Redesigning a nanobody against a DUF6933 domain-containing protein

The target is a DUF6933 domain-containing protein from Actinomycetes.

Target sequence: MLILRATKKLRDKVCGVPAGPDDASTTVLGDWYANLLAWRRPHVILVNARTLVPVITPLAPARSLAERLPDVIADALVALGVAQSVVDAEREHPREVRIGPTVDRSVVGSMNDFIFLAGNRRDDAGGLDALDLGELSKRLAHVPCGPLYKSHTFPDAELHAFLASLADGGEAQPET

Starting nanobody, numbered sequentially along its chain: EVQLVESGGGLVQAGGSLRLSCVASGIISSILMRAWYRQPPGNERDWVATILPRSINYADSVKGRFTVSRDNAKNTLYLQMNSLEPEDTATYYCWDWWKDIWGQGTLVTVSS

Predicted starting complex, target first:
Amino acid sequence: MLILRATKKLRDKVCGVPAGPDDASTTVLGDWYANLLAWRRPHVILVNARTLVPVITPLAPARSLAERLPDVIADALVALGVAQSVVDAEREHPREVRIGPTVDRSVVGSMNDFIFLAGNRRDDAGGLDALDLGELSKRLAHVPCGPLYKSHTFPDAELHAFLASLADGGEAQPET
Amino acid sequence: EVQLVESGGGLVQAGGSLRLSCVASGIISSILMRAWYRQPPGNERDWVATILPRSINYADSVKGRFTVSRDNAKNTLYLQMNSLEPEDTATYYCWDWWKDIWGQGTLVTVSS
């Protein structure tokens, strides 16, 4: 099970099974936060609640967003150099996606900063048609985040450190 | 197209202060996200501070002593460094997330 913590703006545009109060993500990375990008073609930003890793993907078709999330997330992890066993787990473990509200204001705050930076990167690229979403998501994963400054500062570094901690006997990896 | 130029480095006694500047040369619309890094002699480049659209973040080693500010009209980022320690000796670099570019750096030497 994957819990998608979506803002009201996004929940009003997508269909899905509501998350109950006792529902929890069973995936390695846990919950993902999400908001609507009200661009000329609407997009969605995803932010992992544990690591703050961001992923941007088209909204359309909105009906299939929940079904696409495991693949969208897995592909973003490949781009970040995550081990294939973890990528496969994140693709396969969310047998269903349930939709709940956002709860953690610090995650929402980081998501709002990413939204602003993404819009400006789109404009610098020469508009939406020239924007590489995979490259953008990877660049946003290397934005220093306030909630992470006491740990690994960057979402990509936080992701790799968290995954290393799960492997028992993992060691600190050099910054790439 | 765009270059970042750091300035304001030099030799200072422990307990002293310096103000570093990072000026963008060329065409750039605004300061949206920039960071200060430092590279101590013979070591890796370390993160110091970042300015984001809605927040400013500091490494624990400089928090309370260093302050980042910006002047959007001059396209300039500042690093005010107070209560300097010999461990702050490094080449200080400005980084722009937008263009993914680095300045040449400015050397800060803190003597005991």

Every structure and binding effect described here is a computed prediction, not a measurement.

1. The binder's CDR3 residue Trp97 rests against target Leu117, Arg139, Leu140 and Val143 and makes backbone hydrogen bonds with Arg139, which binder Asp100 also touches. Which way does predicted affinity move with Trp97Phe+Asp100Trp? Downward, and no reliable bound structure emerges. Phenylalanine may underfill the greasy patch, or losing the acid beside an arginine may hurt, but the swaps cannot be separated.

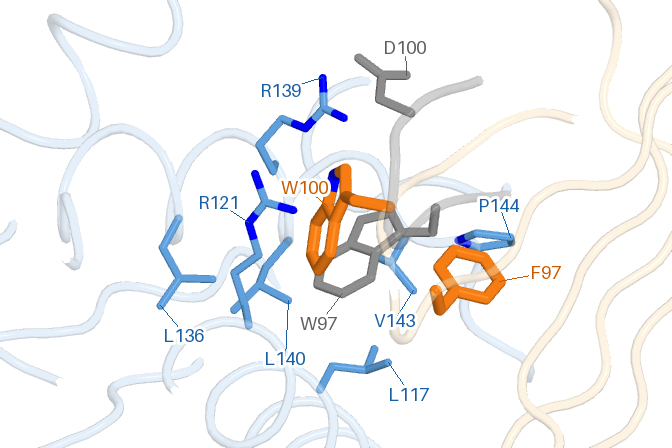
Trp97Phe+Asp100Trp near target Leu117, Arg139, Leu140 and Val143, with old side chains in gray, new ones in orange and target residues in blue. In every panel, a dashed line is a polar contact in that particular model; the text counts only contacts that most of the models share.

2. In the binder's CDR2, Leu52 grazes target Val143 and Pro144, and Tyr58 brushes target Tyr149. What happens to predicted affinity with Leu52Lys+Tyr58Phe? It falls, and the complex cannot be modelled with confidence. A charge beside nonpolar residues is a plausible cause, though this round cannot single out either swap.

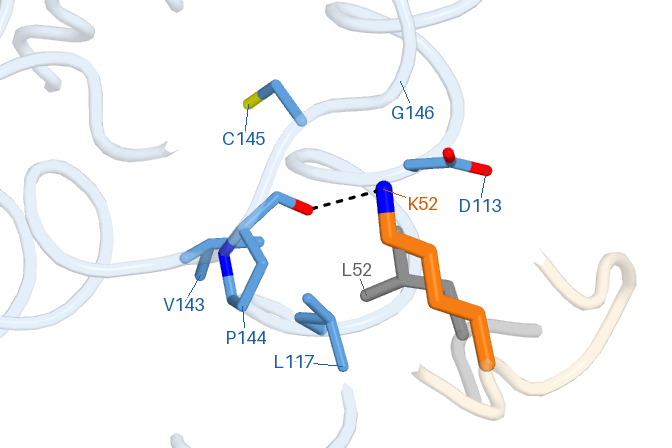
Leu52Lys near target Asp113, Val143 and Pro144.

3. Binder Trp97 still covers the target's Leu117, Leu140 and Val143, and both it and Asp100 meet target Arg139. What is Trp97Tyr+Asp100Trp likely to do to binding? Likely diminish it, again leaving the placement uncertain. Tyrosine does not rescue the pair, but both attempts include Asp100Trp, so either position could be responsible.

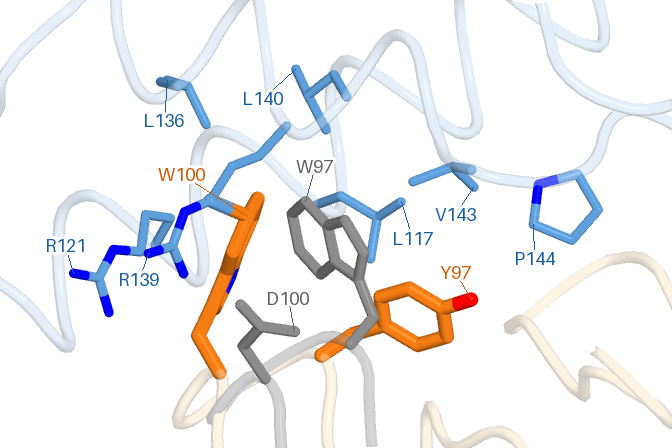
Trp97Tyr+Asp100Trp near target Leu117, Arg139, Leu140 and Val143.

4. Arg54, in the binder's CDR2, forms a salt bridge with target Asp113. Does Arg54Asn reduce the predicted hold on the target? No, the hold is about the same. Asparagine hydrogen-bonds to Asp113 instead, suggesting that a positive charge is dispensable here. The best design so far keeps its arginine.

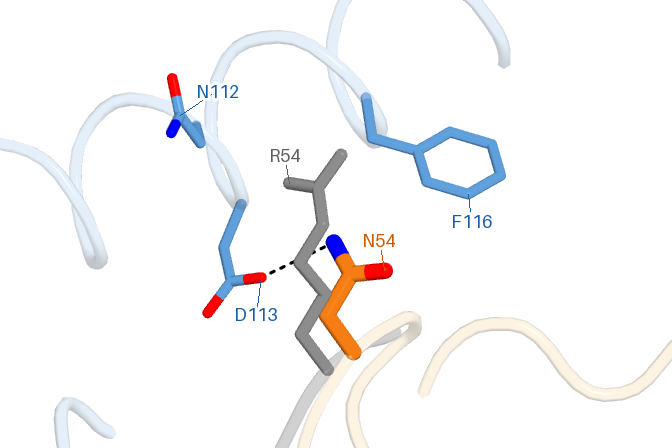
Arg54Asn near target Asn112, Asp113 and Phe116.

5. Binder Thr50, also in CDR2, lies against Pro144 in a target loop. Does Thr50Arg weaken predicted binding? Yes, it does, and no trustworthy arrangement of the two proteins is found. A long, charged side chain probably fits poorly where a short one meets the proline ring.

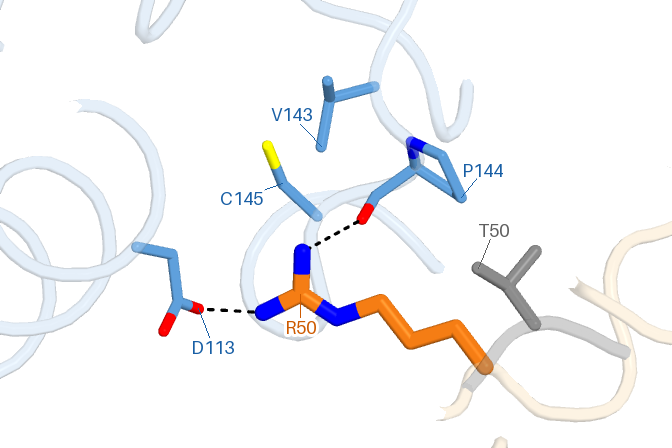
Thr50Arg near target Val143, Pro144 and Cys145.

6. The binder's CDR2 Ser55 has no consistent contact with the target. Its CDR3 Trp98 lies along target Asn120, Arg121 and Asp124, with a backbone hydrogen bond to Arg121. Which way does predicted affinity move with Ser55Thr+Trp98Met? It stays roughly put, and neither swap is kept. Thr55 finds no steady partner and Met98 preserves the tryptophan's contacts, while binder Lys63 loses a hydrogen bond to target Tyr149. Position 98 seems not to need an aromatic ring.

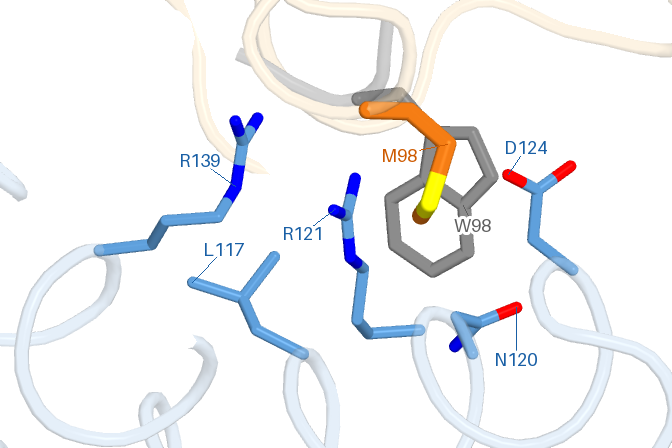
Trp98Met near target Asn120, Arg121 and Asp124.

7. Binder Tyr58 only skims target Tyr149. What happens to predicted affinity when Tyr58Glu is introduced? It holds about steady, and the swap is left behind. Glutamate makes no lasting contact, so this position appears peripheral. That tolerance hints that Leu52Lys was the costly swap in round 2.

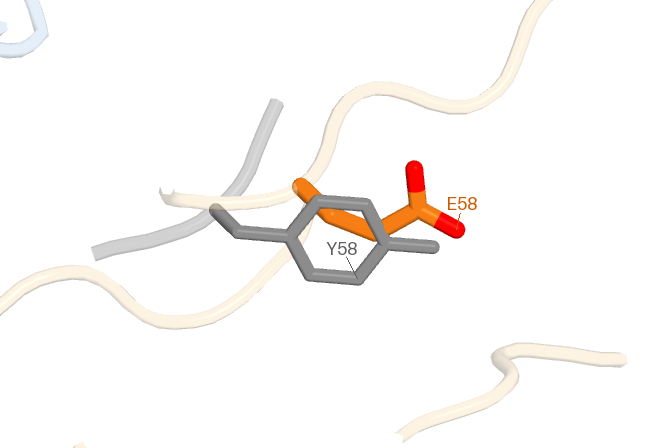
Tyr58Glu, with no target residue close enough to be drawn.

8. Met33, in the binder's CDR1, nestles against target Leu117 and Val143. What is Met33Phe likely to do to binding? Likely diminish it, with no dependable model of the complex. Phenylalanine matches the patch's hydrophobic character, but its rigid ring may need more room than there is.

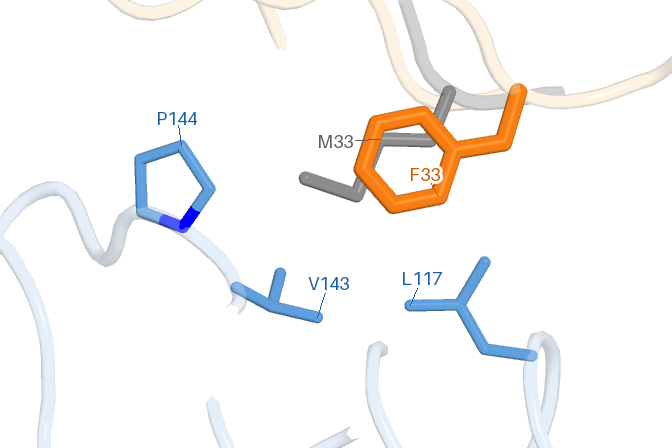
Met33Phe near target Leu117, Val143 and Pro144.

9. The same binder methionine spans target Leu117 and Val143. Does Met33Ala reduce the predicted hold? No, the hold becomes far firmer, and this is now the best design so far. Ala33 touches only Leu117, but binder Leu52 settles against target Asp113 and Val143, and binder Arg54 gains a backbone hydrogen bond to Asp113. The bond from binder Lys63 to target Tyr149 is lost. Removing bulk probably lets CDR2 seat more closely, which also fits the result with phenylalanine.

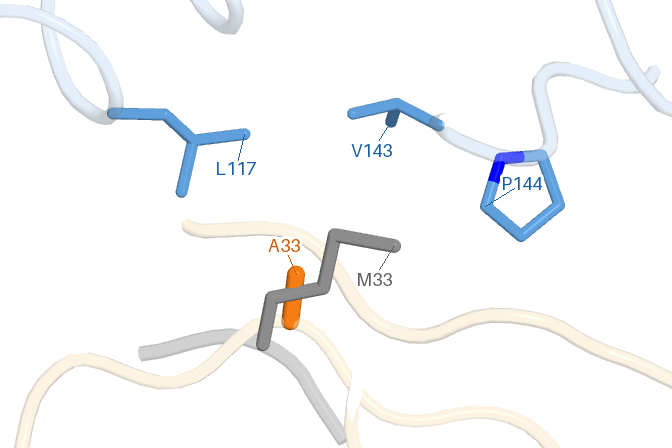
Met33Ala near target Leu117, Val143 and Pro144.

10. With Ala33 in place, binder Leu52 contacts target Asp113 and Val143. Does Leu52Ile weaken predicted binding? Yes, it does. Isoleucine keeps Asp113 but loses Val143, and a new hydrogen bond from binder Trp98 to target Asp124 does not compensate. Branching nearer the backbone seems to give the wrong shape for reaching the valine.

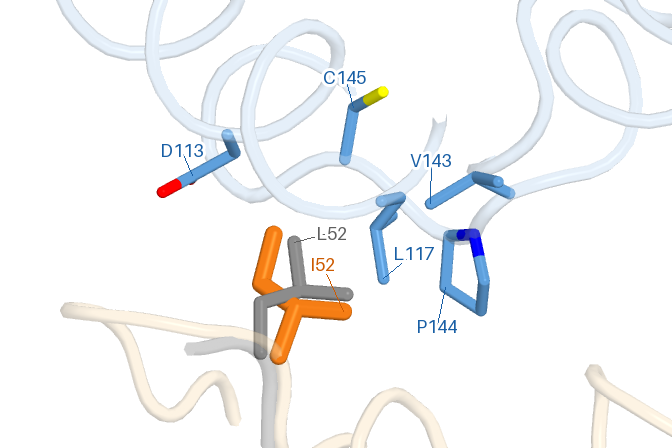
Leu52Ile near target Asp113, Leu117 and Val143.

11. Binder Trp98 leans on a polar helical surface formed by target Asn120, Arg121 and Asp124. Which way does predicted affinity move with Trp98Asp? Upward, and the swap joins Ala33 in the best design so far. Aspartate gives up the packing but retains the backbone hydrogen bond to Arg121 and adds a salt bridge to it. That pairing, which neither tryptophan nor methionine offers, apparently outweighs repulsion from nearby Asp124.

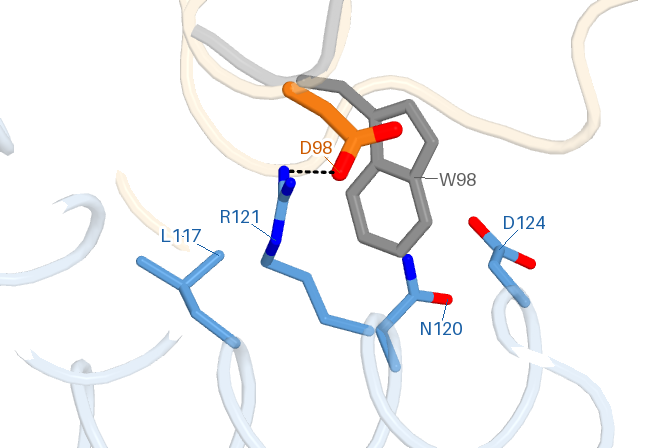
Trp98Asp near target Asn120, Arg121 and Asp124.

12. In the best design so far, binder Ser55 hydrogen-bonds to target Asp113. What happens to predicted affinity with Ser55Trp? It falls sharply. Tryptophan keeps a hydrogen bond to Asp113 and reaches target Ser106, Gly146 and Pro147, but the binder's CDR3 Trp95 comes away from target His142 and Phe154. The large, stiff ring may tilt the binder, trading established packing for poorer contacts.

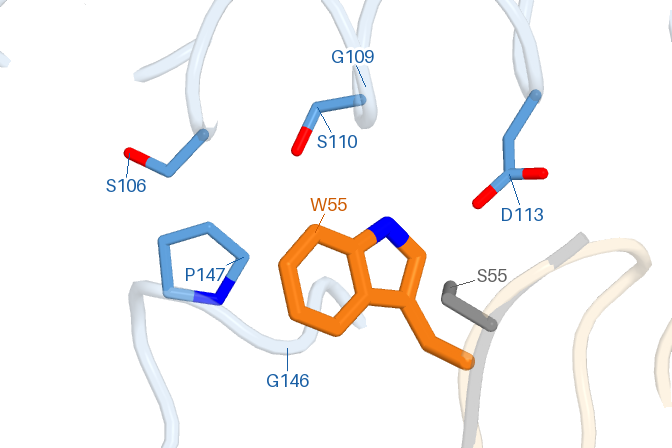
Ser55Trp near target Ser106, Asp113, Gly146 and Pro147.

13. Binder Leu52 fits between target Asp113 and Val143. What is Leu52Phe likely to do to binding? Likely diminish it greatly. The ring adds target Leu117, Pro144 and Cys145 to those contacts, and binder Trp47 reaches Pro144. However, binder Leu32 leaves target Phe116, while binder Pro53 loses its packing on Asp113 and Arg54 its backbone hydrogen bond there. Phenylalanine seems to wedge its neighbors off the target helix.

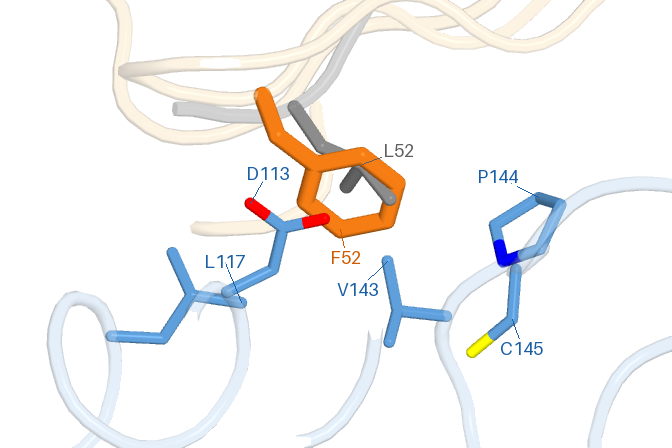
Leu52Phe near target Asp113, Leu117, Val143, Pro144 and Cys145.

14. Binder Ser55 is hydrogen-bonded to target Asp113. Does Ser55Thr, on its own, reduce the predicted hold? Yes, the hold is reduced, although the hydrogen bond survives. The binder's framework Trp47 shifts from target Thr153 to Tyr149, binder Arg54 touches target Asn112, and binder Asp60 forms a salt bridge with target Lys150. These changes do not clearly explain the drop.

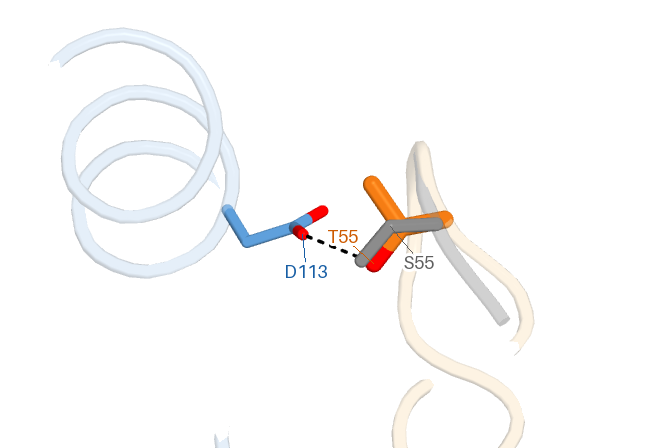
Ser55Thr near target Asp113.

15. Pro53, in the binder's CDR2, presses on target Asp113, Phe116 and Leu117. Does Pro53Ala weaken predicted binding? Yes, it does. Alanine retains only Phe116, binder Ala33 leaves Leu117, and binder Arg54 loses its backbone hydrogen bond to Asp113. New contacts, including binder Leu52 on Leu117 and the salt bridge from binder Asp60 to target Lys150, do not make up for this. Proline probably both fills the helix face and holds the loop in shape.

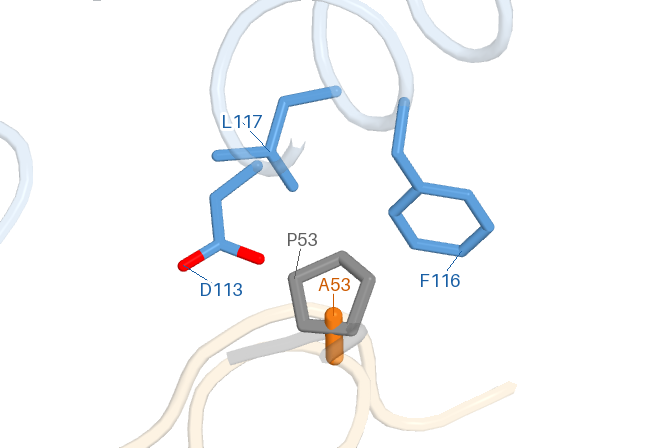
Pro53Ala near target Asp113, Phe116 and Leu117.

16. Binder Arg54 and Ser55 both hydrogen-bond to target Asp113, the arginine by a backbone bond. Which way does predicted affinity move with Arg54Tyr+Ser55Thr? Upward, and both swaps enter the best design so far. The hydrogen bonds remain, Tyr54 lies across target Asn112, Asp113 and Phe116, and Thr55 now also packs against Asp113. Since Ser55Thr alone did worse in round 14, the gain probably depends on the tyrosine's broad ring, either by itself or in concert with threonine.

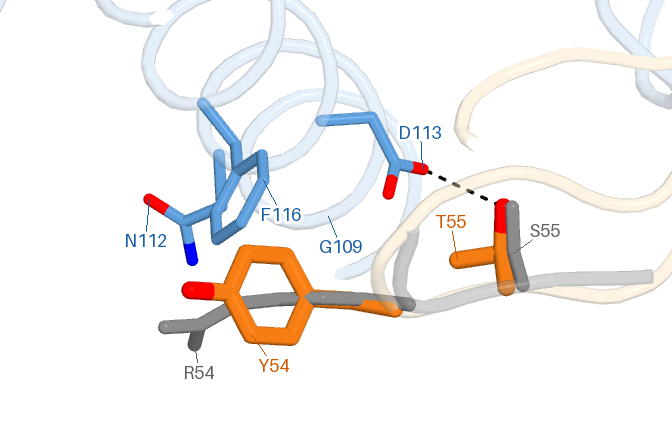
Arg54Tyr+Ser55Thr near target Asn112, Asp113 and Phe116.

17. Binder Thr55 both touches target Asp113 and hydrogen-bonds to it. What happens to predicted affinity with Thr55Lys? It holds about steady, so threonine stays. Lysine hydrogen-bonds to target Ser110 instead of pairing with Asp113, and binder Leu52 loses target Val143. Unlike tryptophan, this flexible side chain may be able to find a new partner without greatly disturbing the fit.

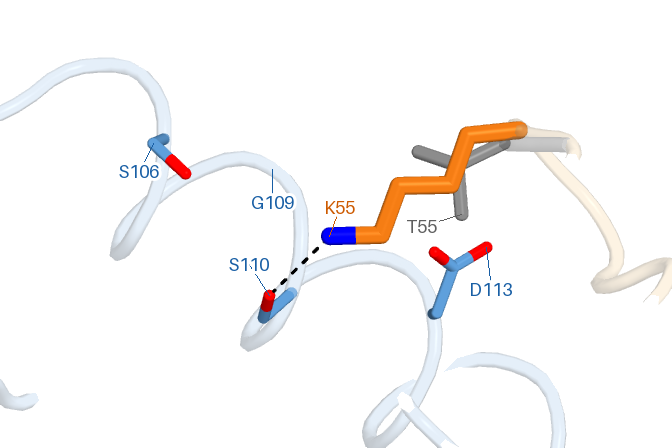
Thr55Lys near target Ser110 and Asp113.

The best design overall comes from round 16 and carries Met33Ala+Arg54Tyr+Ser55Thr+Trp98Asp. It is predicted to bind far better than the starting nanobody, through a confidently modelled interface.

Final sequence: EVQLVESGGGLVQAGGSLRLSCVASGIISSILARAWYRQPPGNERDWVATILPYTINYADSVKGRFTVSRDNAKNTLYLQMNSLEPEDTATYYCWDWDKDIWGQGTLVTVSS

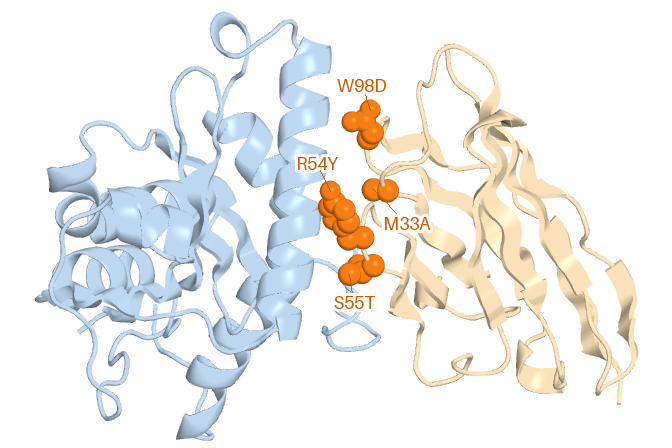
The final complex, with the target in pale blue, the binder in pale orange and side chains that differ from the start as orange spheres.

The predictions favor a binder that fits snugly around the target's Leu117 and Val143. That means a small alanine at binder position 33, the source of the largest gain, with leucine at 52 and proline at 53. Along the target helix bearing Asp113 and Phe116, they favor tyrosine at binder 54 and, alongside it, a hydrogen-bonding side chain such as threonine or lysine at 55. Opposite target Arg121, they favor aspartate at binder 98.

The modelled interface also rests on binder Trp97 over target Leu117, Leu140 and Val143, Asp100 beside target Arg139, and the short Thr50 against target Pro144. Binder Leu32, Trp47 and Trp95 add packing, but were never varied.

The predictions argue against large rings at binder positions 33, 52 and 55, isoleucine at 52, arginine at 50, alanine at 53, and replacing Trp97 and Asp100 together with the aromatic pairs tried. Against this target, a side chain's extra contacts appear to help only when its neighbors stay seated.